Biochemist: The target is a PTS EIIA type-2 domain-containing protein from Streptococcus: MSSDLIKKVFIGESFQEVKDVYRFLAEEIDASISQDLAKKLLVREQLANIQIDKQTVLPHLESSQLRQSQLLILRLAEPIKDWSETIKDIRLVICLALKTNEDRAVKEQIRGFMTKLAAAAYVEKLLTDSKANIEKML

The starting nanobody, numbered sequentially along its chain, is: ELQLVESGGGLVQAGGSLTVSCAASGRIFLSYTLGWSRQAPGKERELVAVIDMFGETIYADTVKGRFTISRDNAKNTLYLQMNSLKPEDTAMYYCAAKVPTATRFAYWGQGTQVTVSG

Backbone model:
Amino acid sequence: MSSDLIKKVFIGESFQEVKDVYRFLAEEIDASISQDLAKKLLVREQLANIQIDKQTVLPHLESSQLRQSQLLILRLAEPIKDWSETIKDIRLVICLALKTNEDRAVKEQIRGFMTKLAAAAYVEKLLTDSKANIEKML
Amino acid sequence: ELQLVESGGGLVQAGGSLTVSCAASGRIFLSYTLGWSRQAPGKERELVAVIDMFGETIYADTVKGRFTISRDNAKNTLYLQMNSLKPEDTAMYYCAAKVPTATRFAYWGQGTQVTVSG
């Protein structure tokens, strides 16, 4: 059934630099096209600011090659101090991979999540809560 | 906090075209439903076009077929392409945003003037 948003939570991961984060996320999304997905994430970041809170970025991509849309929550064991020239001290990476022409039911799940992100308290819980609790609140 | 700044307004002849832009800063642009509203002197503000995070659009009947709303989520920018402009389109044009589940737009720009002559 493709009527559900895929949700994945990773706590305690460590990376040297942003390109390694994007390679990890791309592999978890779809290993068979991961090089293309990682390139999309990196190129997209060069075009616009992806920071949504003090320690949080939301890289995103859209692709017709995806079978399902996915939401990946990645909390880093150590912050990446210099994410870019303007983005510093990132600990939480929220990645949204959108399937082109997604089903309405999945779009509503994404809208619900994005509405919750507007609240700083929700982002704080993603930064601090246990994996099990984060999975329940997605 | 989300901040919205419009640009690109100006004077244009009837039948002409103009694109206005809205740059967003602060909070993430992707999560918002975005829109353009306009207000002519002495008139109520009216919603012109709306676009959600998935690119789905709604237009006022008065602009349908002539105006195109679009968003570039990578650049945090909202656009309104206005074609076949009429003197009646003369107004201050405002960029607006709301979270997807809200019924009312909560964030507004200061506006950019569009004046259609002839």

Structural biologist: All structures and outcomes here are computed from models of the interface, not measured.

Biochemist: The first round is F54Y in the binder's CDR2, where F54 rests against target K107, I110 and R111. Does it hurt binding?

Structural biologist: Yes, predicted binding weakens, and the binder has no reliable placement. The added hydroxyl may be awkward to bury there. The starting design remains our template.

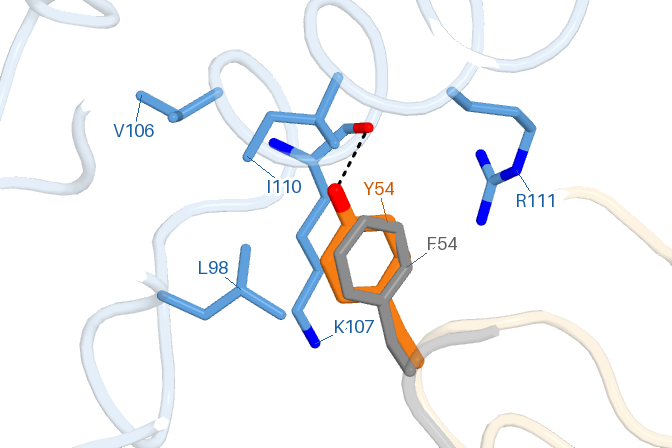
F54Y near target K107, I110 and R111, with the old side chain gray, the new one orange and target residues blue. Each close-up shows one of several predicted models, with close polar atoms joined by dashes; the text follows the consensus of the predictions, so the two can differ.

Biochemist: Binder E56 forms salt bridges with target K107 and R111. What happens with E56D?

Structural biologist: Predicted binding stays about the same, so the template keeps E56. The shorter aspartate pairs only with K107, suggesting that this position's bridge to R111 is dispensable.

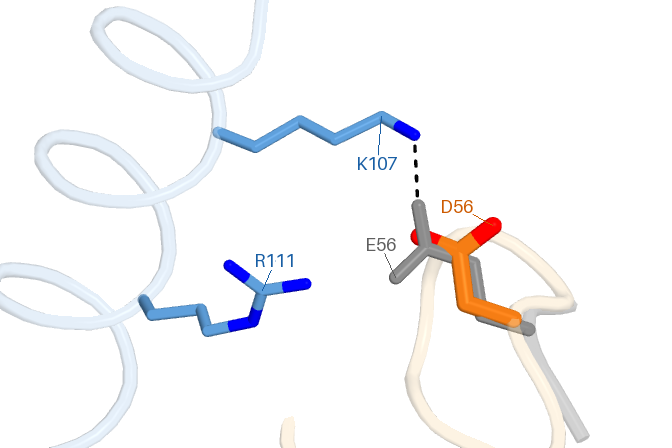
E56D beside target K107 and R111.

Biochemist: In CDR1, S31 touches target M114. Is S31L beneficial, detrimental or neutral?

Structural biologist: Beneficial in the prediction, and it joins the template. Leucine meets target L117, probably suiting that hydrophobic surface better than serine. Elsewhere, binder T101 gains hydrogen bonds to target T115, while binder R27 loses its salt bridge to target D53 and binder L30 leaves M114.

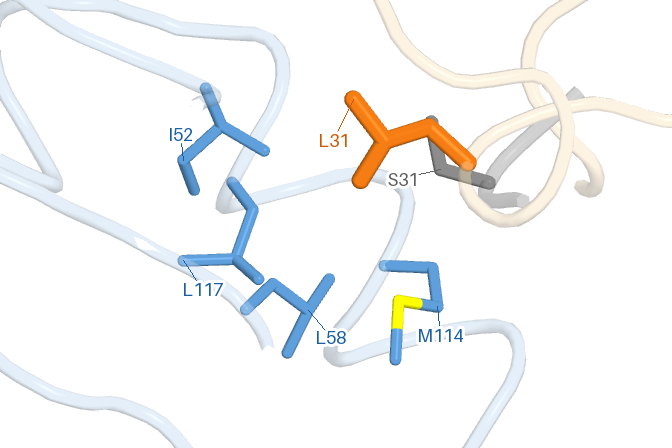
S31L among target I52, L58, M114 and L117.

Biochemist: How does F54L, replacing the ring against target K107, I110 and R111, affect binding strength?

Structural biologist: Modelled strength decreases, so F54 stays. Leucine reaches the same residues, so the contacts alone don't explain the loss; a flat ring may fill the space better.

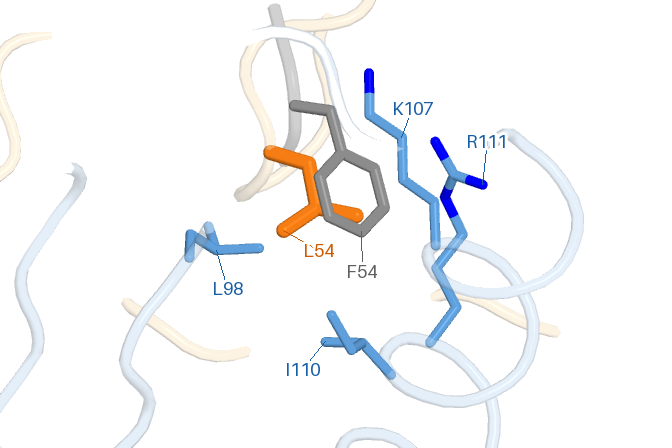
F54L with target L98, K107, I110 and R111.

Biochemist: And F54W, a larger ring at that same patch? Does it hurt?

Structural biologist: Yes, binding is predicted to fall, and the template stands. Tryptophan keeps target K107 and I110 and adds L98 and E102, but loses R111. Binder L30 and L31 also pick up target M114. Fit seems to matter more here than wider contact.

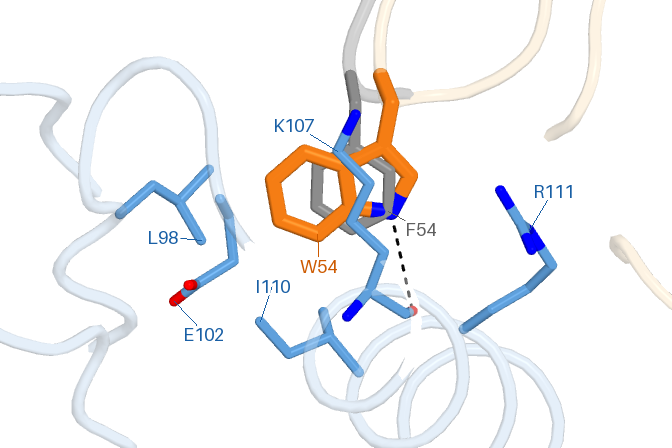
F54W with target L98, E102, K107, I110 and R111.

Biochemist: Next door, binder M53 lies against target I110 and M114. What happens with M53I?

Structural biologist: Predicted binding goes up, and I53 enters the template. It holds M114 and trades I110 for R111 on the same target helix. A branched, less flexible side chain may cost less to fix in place.

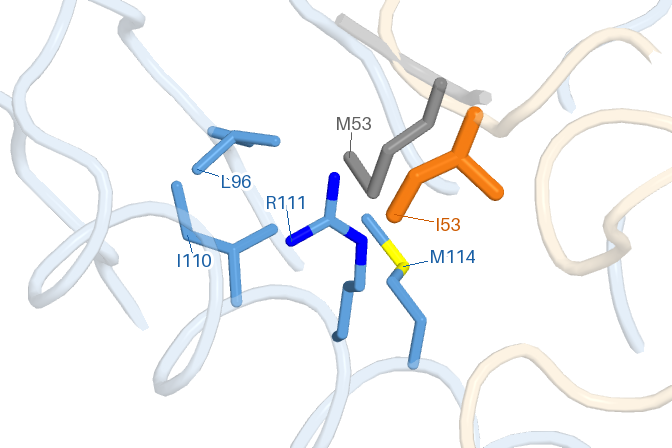
M53I near target I110, R111 and M114.

Biochemist: Binder L31 contacts target L117. Which label fits L31Y: beneficial, detrimental or neutral?

Structural biologist: Detrimental, as modelled, so L31 stays. Tyrosine touches target I52, M114 and A118 instead of L117. Its long, polar-tipped ring may not settle where leucine does.

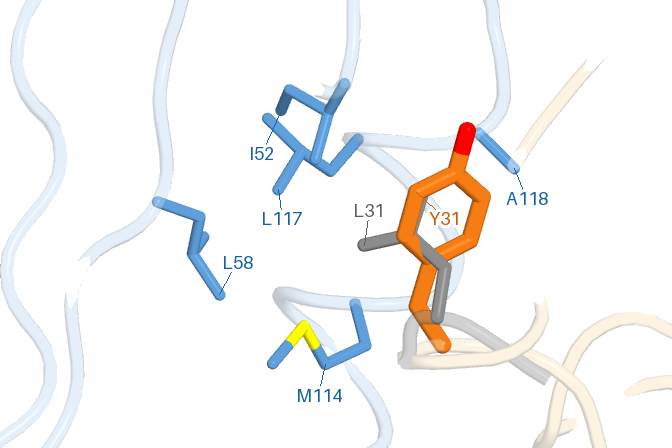
L31Y among target I52, M114, L117 and A118.

Biochemist: L31W/P100S changes that leucine on target L117 and the CDR3 proline on target R111 and T115. What is the impact?

Structural biologist: Computed binding strength drops sharply, and neither change is kept. No dependable binding arrangement emerges. Tryptophan could crowd the site or serine could loosen the loop, but their effects can't be separated.

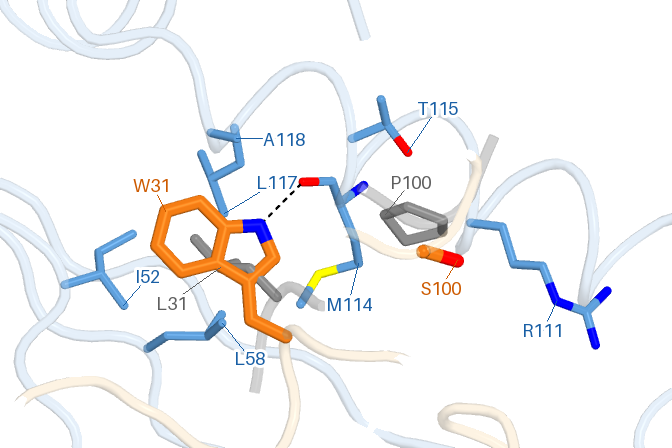
L31W/P100S with target R111, M114, T115 and L117.

Biochemist: In this template, L31 meets target L117, and F54 meets target L98, K107, I110 and R111. Does L31T/F54L hurt?

Structural biologist: Yes, the predicted loss is large, so the template holds. The binder's position becomes uncertain. F54L was already unfavorable alone on an earlier template, and threonine may remove further hydrophobic contact.

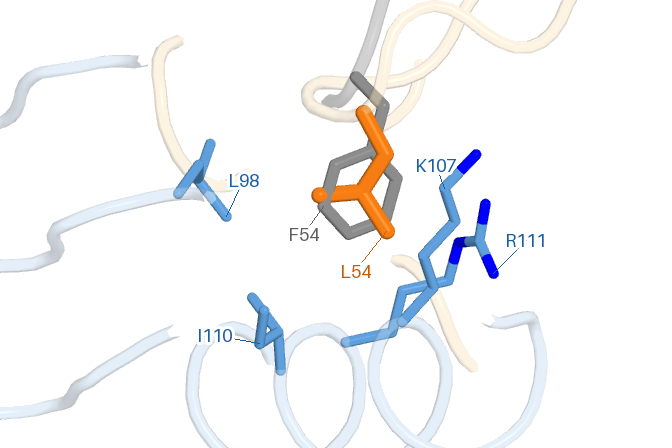
F54L beside target L98, K107, I110 and R111.

Biochemist: What happens when F54M alone replaces the ring in that patch?

Structural biologist: Binding is expected to fall steeply, and F54 stays. There is no trustworthy placement to read contacts from. With tyrosine, leucine and tryptophan also losing, the site appears to prefer phenylalanine's particular shape and nonpolar ring.

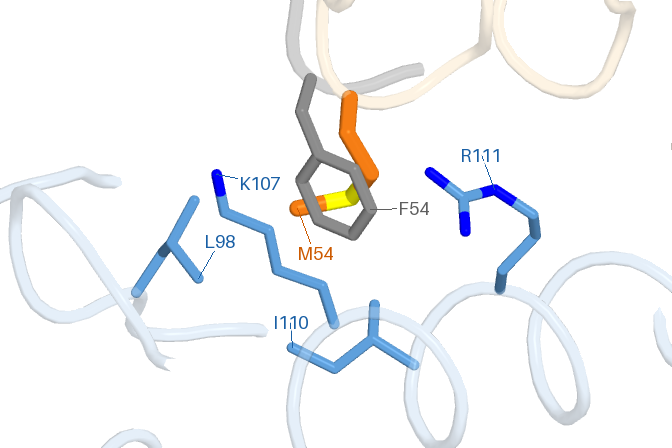
F54M near target L98, K107, I110 and R111.

Biochemist: In CDR1, I28 lies along target loop residues I50, Q51 and I52, and L30 against target strand residues L58 and H60. How would you label I28L/L30Q?

Structural biologist: Beneficial by prediction, and both enter the template. L28 keeps I52, Q30 hydrogen-bonds to the backbone of target N49, and binder R27 settles against Q51 and I52. The new hydrogen bond may help, though neither change is isolated.

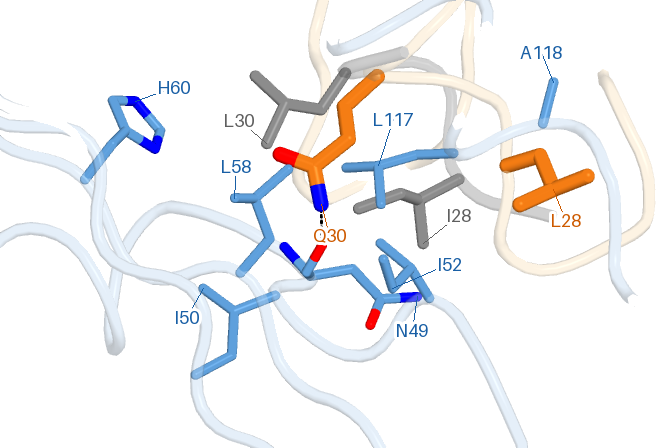
I28L/L30Q with target N49, I50, I52, L58 and H60.

Biochemist: L28N/Q30I replaces the leucine on target I52 and the glutamine bonded to target N49. What does that do to binding strength?

Structural biologist: Predicted strength increases, making this the template. N28 hydrogen-bonds to the backbones of target N49 and Q51 while still touching I52. I30 only grazes target I52, H60 and M114. Binder L31 gains I52, and binder R27 exchanges Q51 and I52 for a hydrogen bond to target A118's backbone. An amide may reach the loop better from position 28, but the credit belongs to the pair.

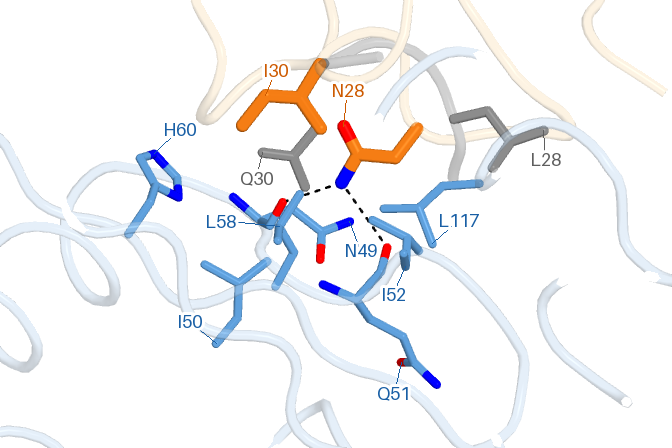
L28N/Q30I with target N49, Q51, I52 and H60.

Biochemist: Binder Y32 just brushes target A118, while P100 sits on target R111 and T115. Does Y32W/P100A hurt?

Structural biologist: Yes, modelled binding is much weaker, and neither is kept. W32 rests on A118, while A100 touches R111 and hydrogen-bonds through its backbone to T115. Those contacts don't explain the drop; lost proline rigidity or tryptophan's bulk might.

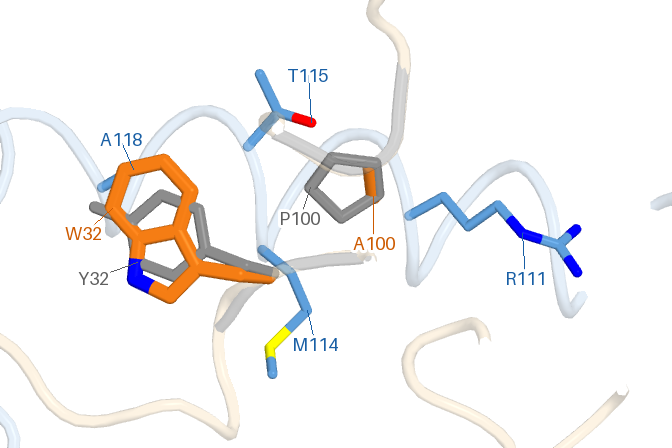
Y32W/P100A near target R111, T115 and A118.

Biochemist: What happens if only P100Y replaces that proline on target R111 and T115?

Structural biologist: Predicted binding goes far down, so P100 stays. Tyrosine contacts target E108 and R111, hydrogen-bonding to E108, but leaves T115. Binder R27 and I30 gain packing, yet R27 and N28 lose their hydrogen bonds to the target backbone. Replacing the compact proline may shift the whole binder.

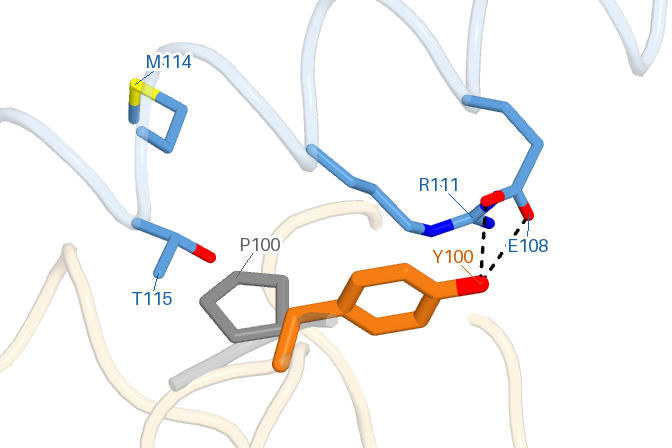
P100Y beside target E108, R111 and T115.

Biochemist: Binder I30 only skims target I52, H60 and M114, as Y32 does target A118. Is I30F/Y32M beneficial, detrimental or neutral?

Structural biologist: Strongly detrimental in the model, leaving the template unchanged. F30 presses against target L58 and H60, while M32 finds no lasting partner. Binder N28 loses its bonds to target N49 and Q51, and binder L31 loses target I52. Together, the changes may displace CDR1.

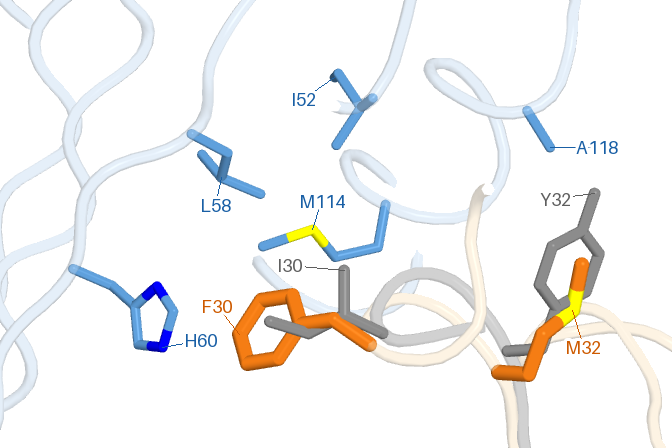
I30F/Y32M with target I52, L58, H60 and A118.

Biochemist: Binder R27 bonds to target A118's backbone, and L31 nestles among target I52, M114 and L117. What is the impact of R27H/L31K?

Structural biologist: Expected binding strength decreases greatly, so both are dropped. The binder can't be placed with confidence. Lysine would bring charge into a hydrophobic patch, and histidine may be too short to reach A118; either could contribute.

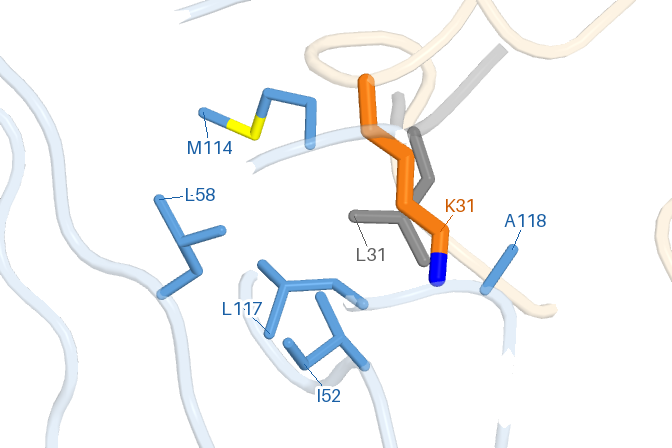
L31K among target I52, M114, L117 and A118.

Biochemist: In CDR2, I53 contacts target R111 and M114, while G55 has no consistent contact. Does I53R/G55D hurt?

Structural biologist: Yes, predicted binding is far weaker, and the template stands. R53 only brushes target H60, L96 and M114, D55 makes no stable contact, and binder T101 loses its packing against R111. Arginine may be unwelcome near the positive R111, or the loop may need glycine's flexibility.

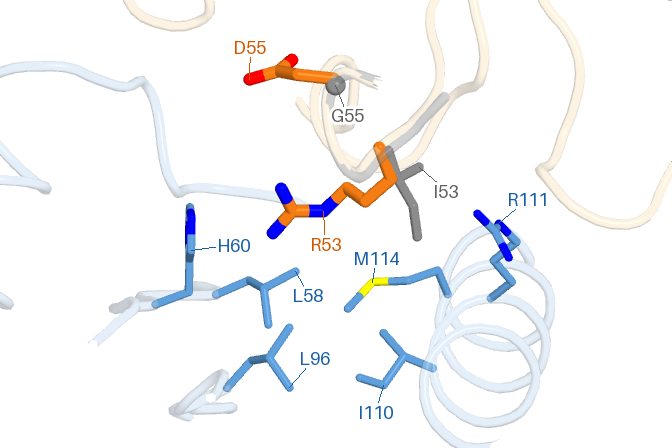
I53R/G55D near target H60, L96, R111 and M114.

Biochemist: Which design comes out best overall?

Structural biologist: The one carrying I28N/L30I/S31L/M53I, with a confidently modelled interface and far better predicted binding than the start: ELQLVESGGGLVQAGGSLTVSCAASGRNFILYTLGWSRQAPGKERELVAVIDIFGETIYADTVKGRFTISRDNAKNTLYLQMNSLKPEDTAMYYCAAKVPTATRFAYWGQGTQVTVSG

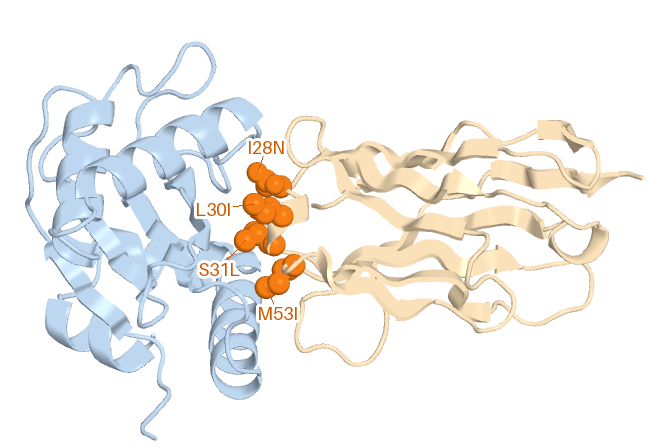
The whole final complex, with the target pale blue, the binder pale orange and the side chains changed from the start as orange spheres.

Biochemist: So what does this target want from a binder?

Structural biologist: The predictions favor closely fitted nonpolar side chains along the target's helical surface. On the binder, that means leucine at 31 against target I52, M114 and L117, isoleucine at 53 against R111 and M114, and phenylalanine at 54 against L98, K107, I110 and R111. Binder V99, P100 and T101 cover target T115, with the threonine adding hydrogen bonds.

Polar groups complete the modelled interface. Binder D52 and E56 pair with target R111, and E56 also with K107, although aspartate does about as well at 56. Binder N28 bonds to the target backbone at N49 and Q51, and R27 to the backbone at A118. Light contact seems enough at 30 and 32.

The predictions argue against replacing F54, even with similar residues, and against tyrosine at 31 or 100. Less certainly, because the changes came in pairs, they disfavor positive charge at 31 or 53, other replacements of P100, and larger rings at 30 through 32. New contacts appear to be a poor trade when they cost CDR1 its hydrogen bonds to the target backbone.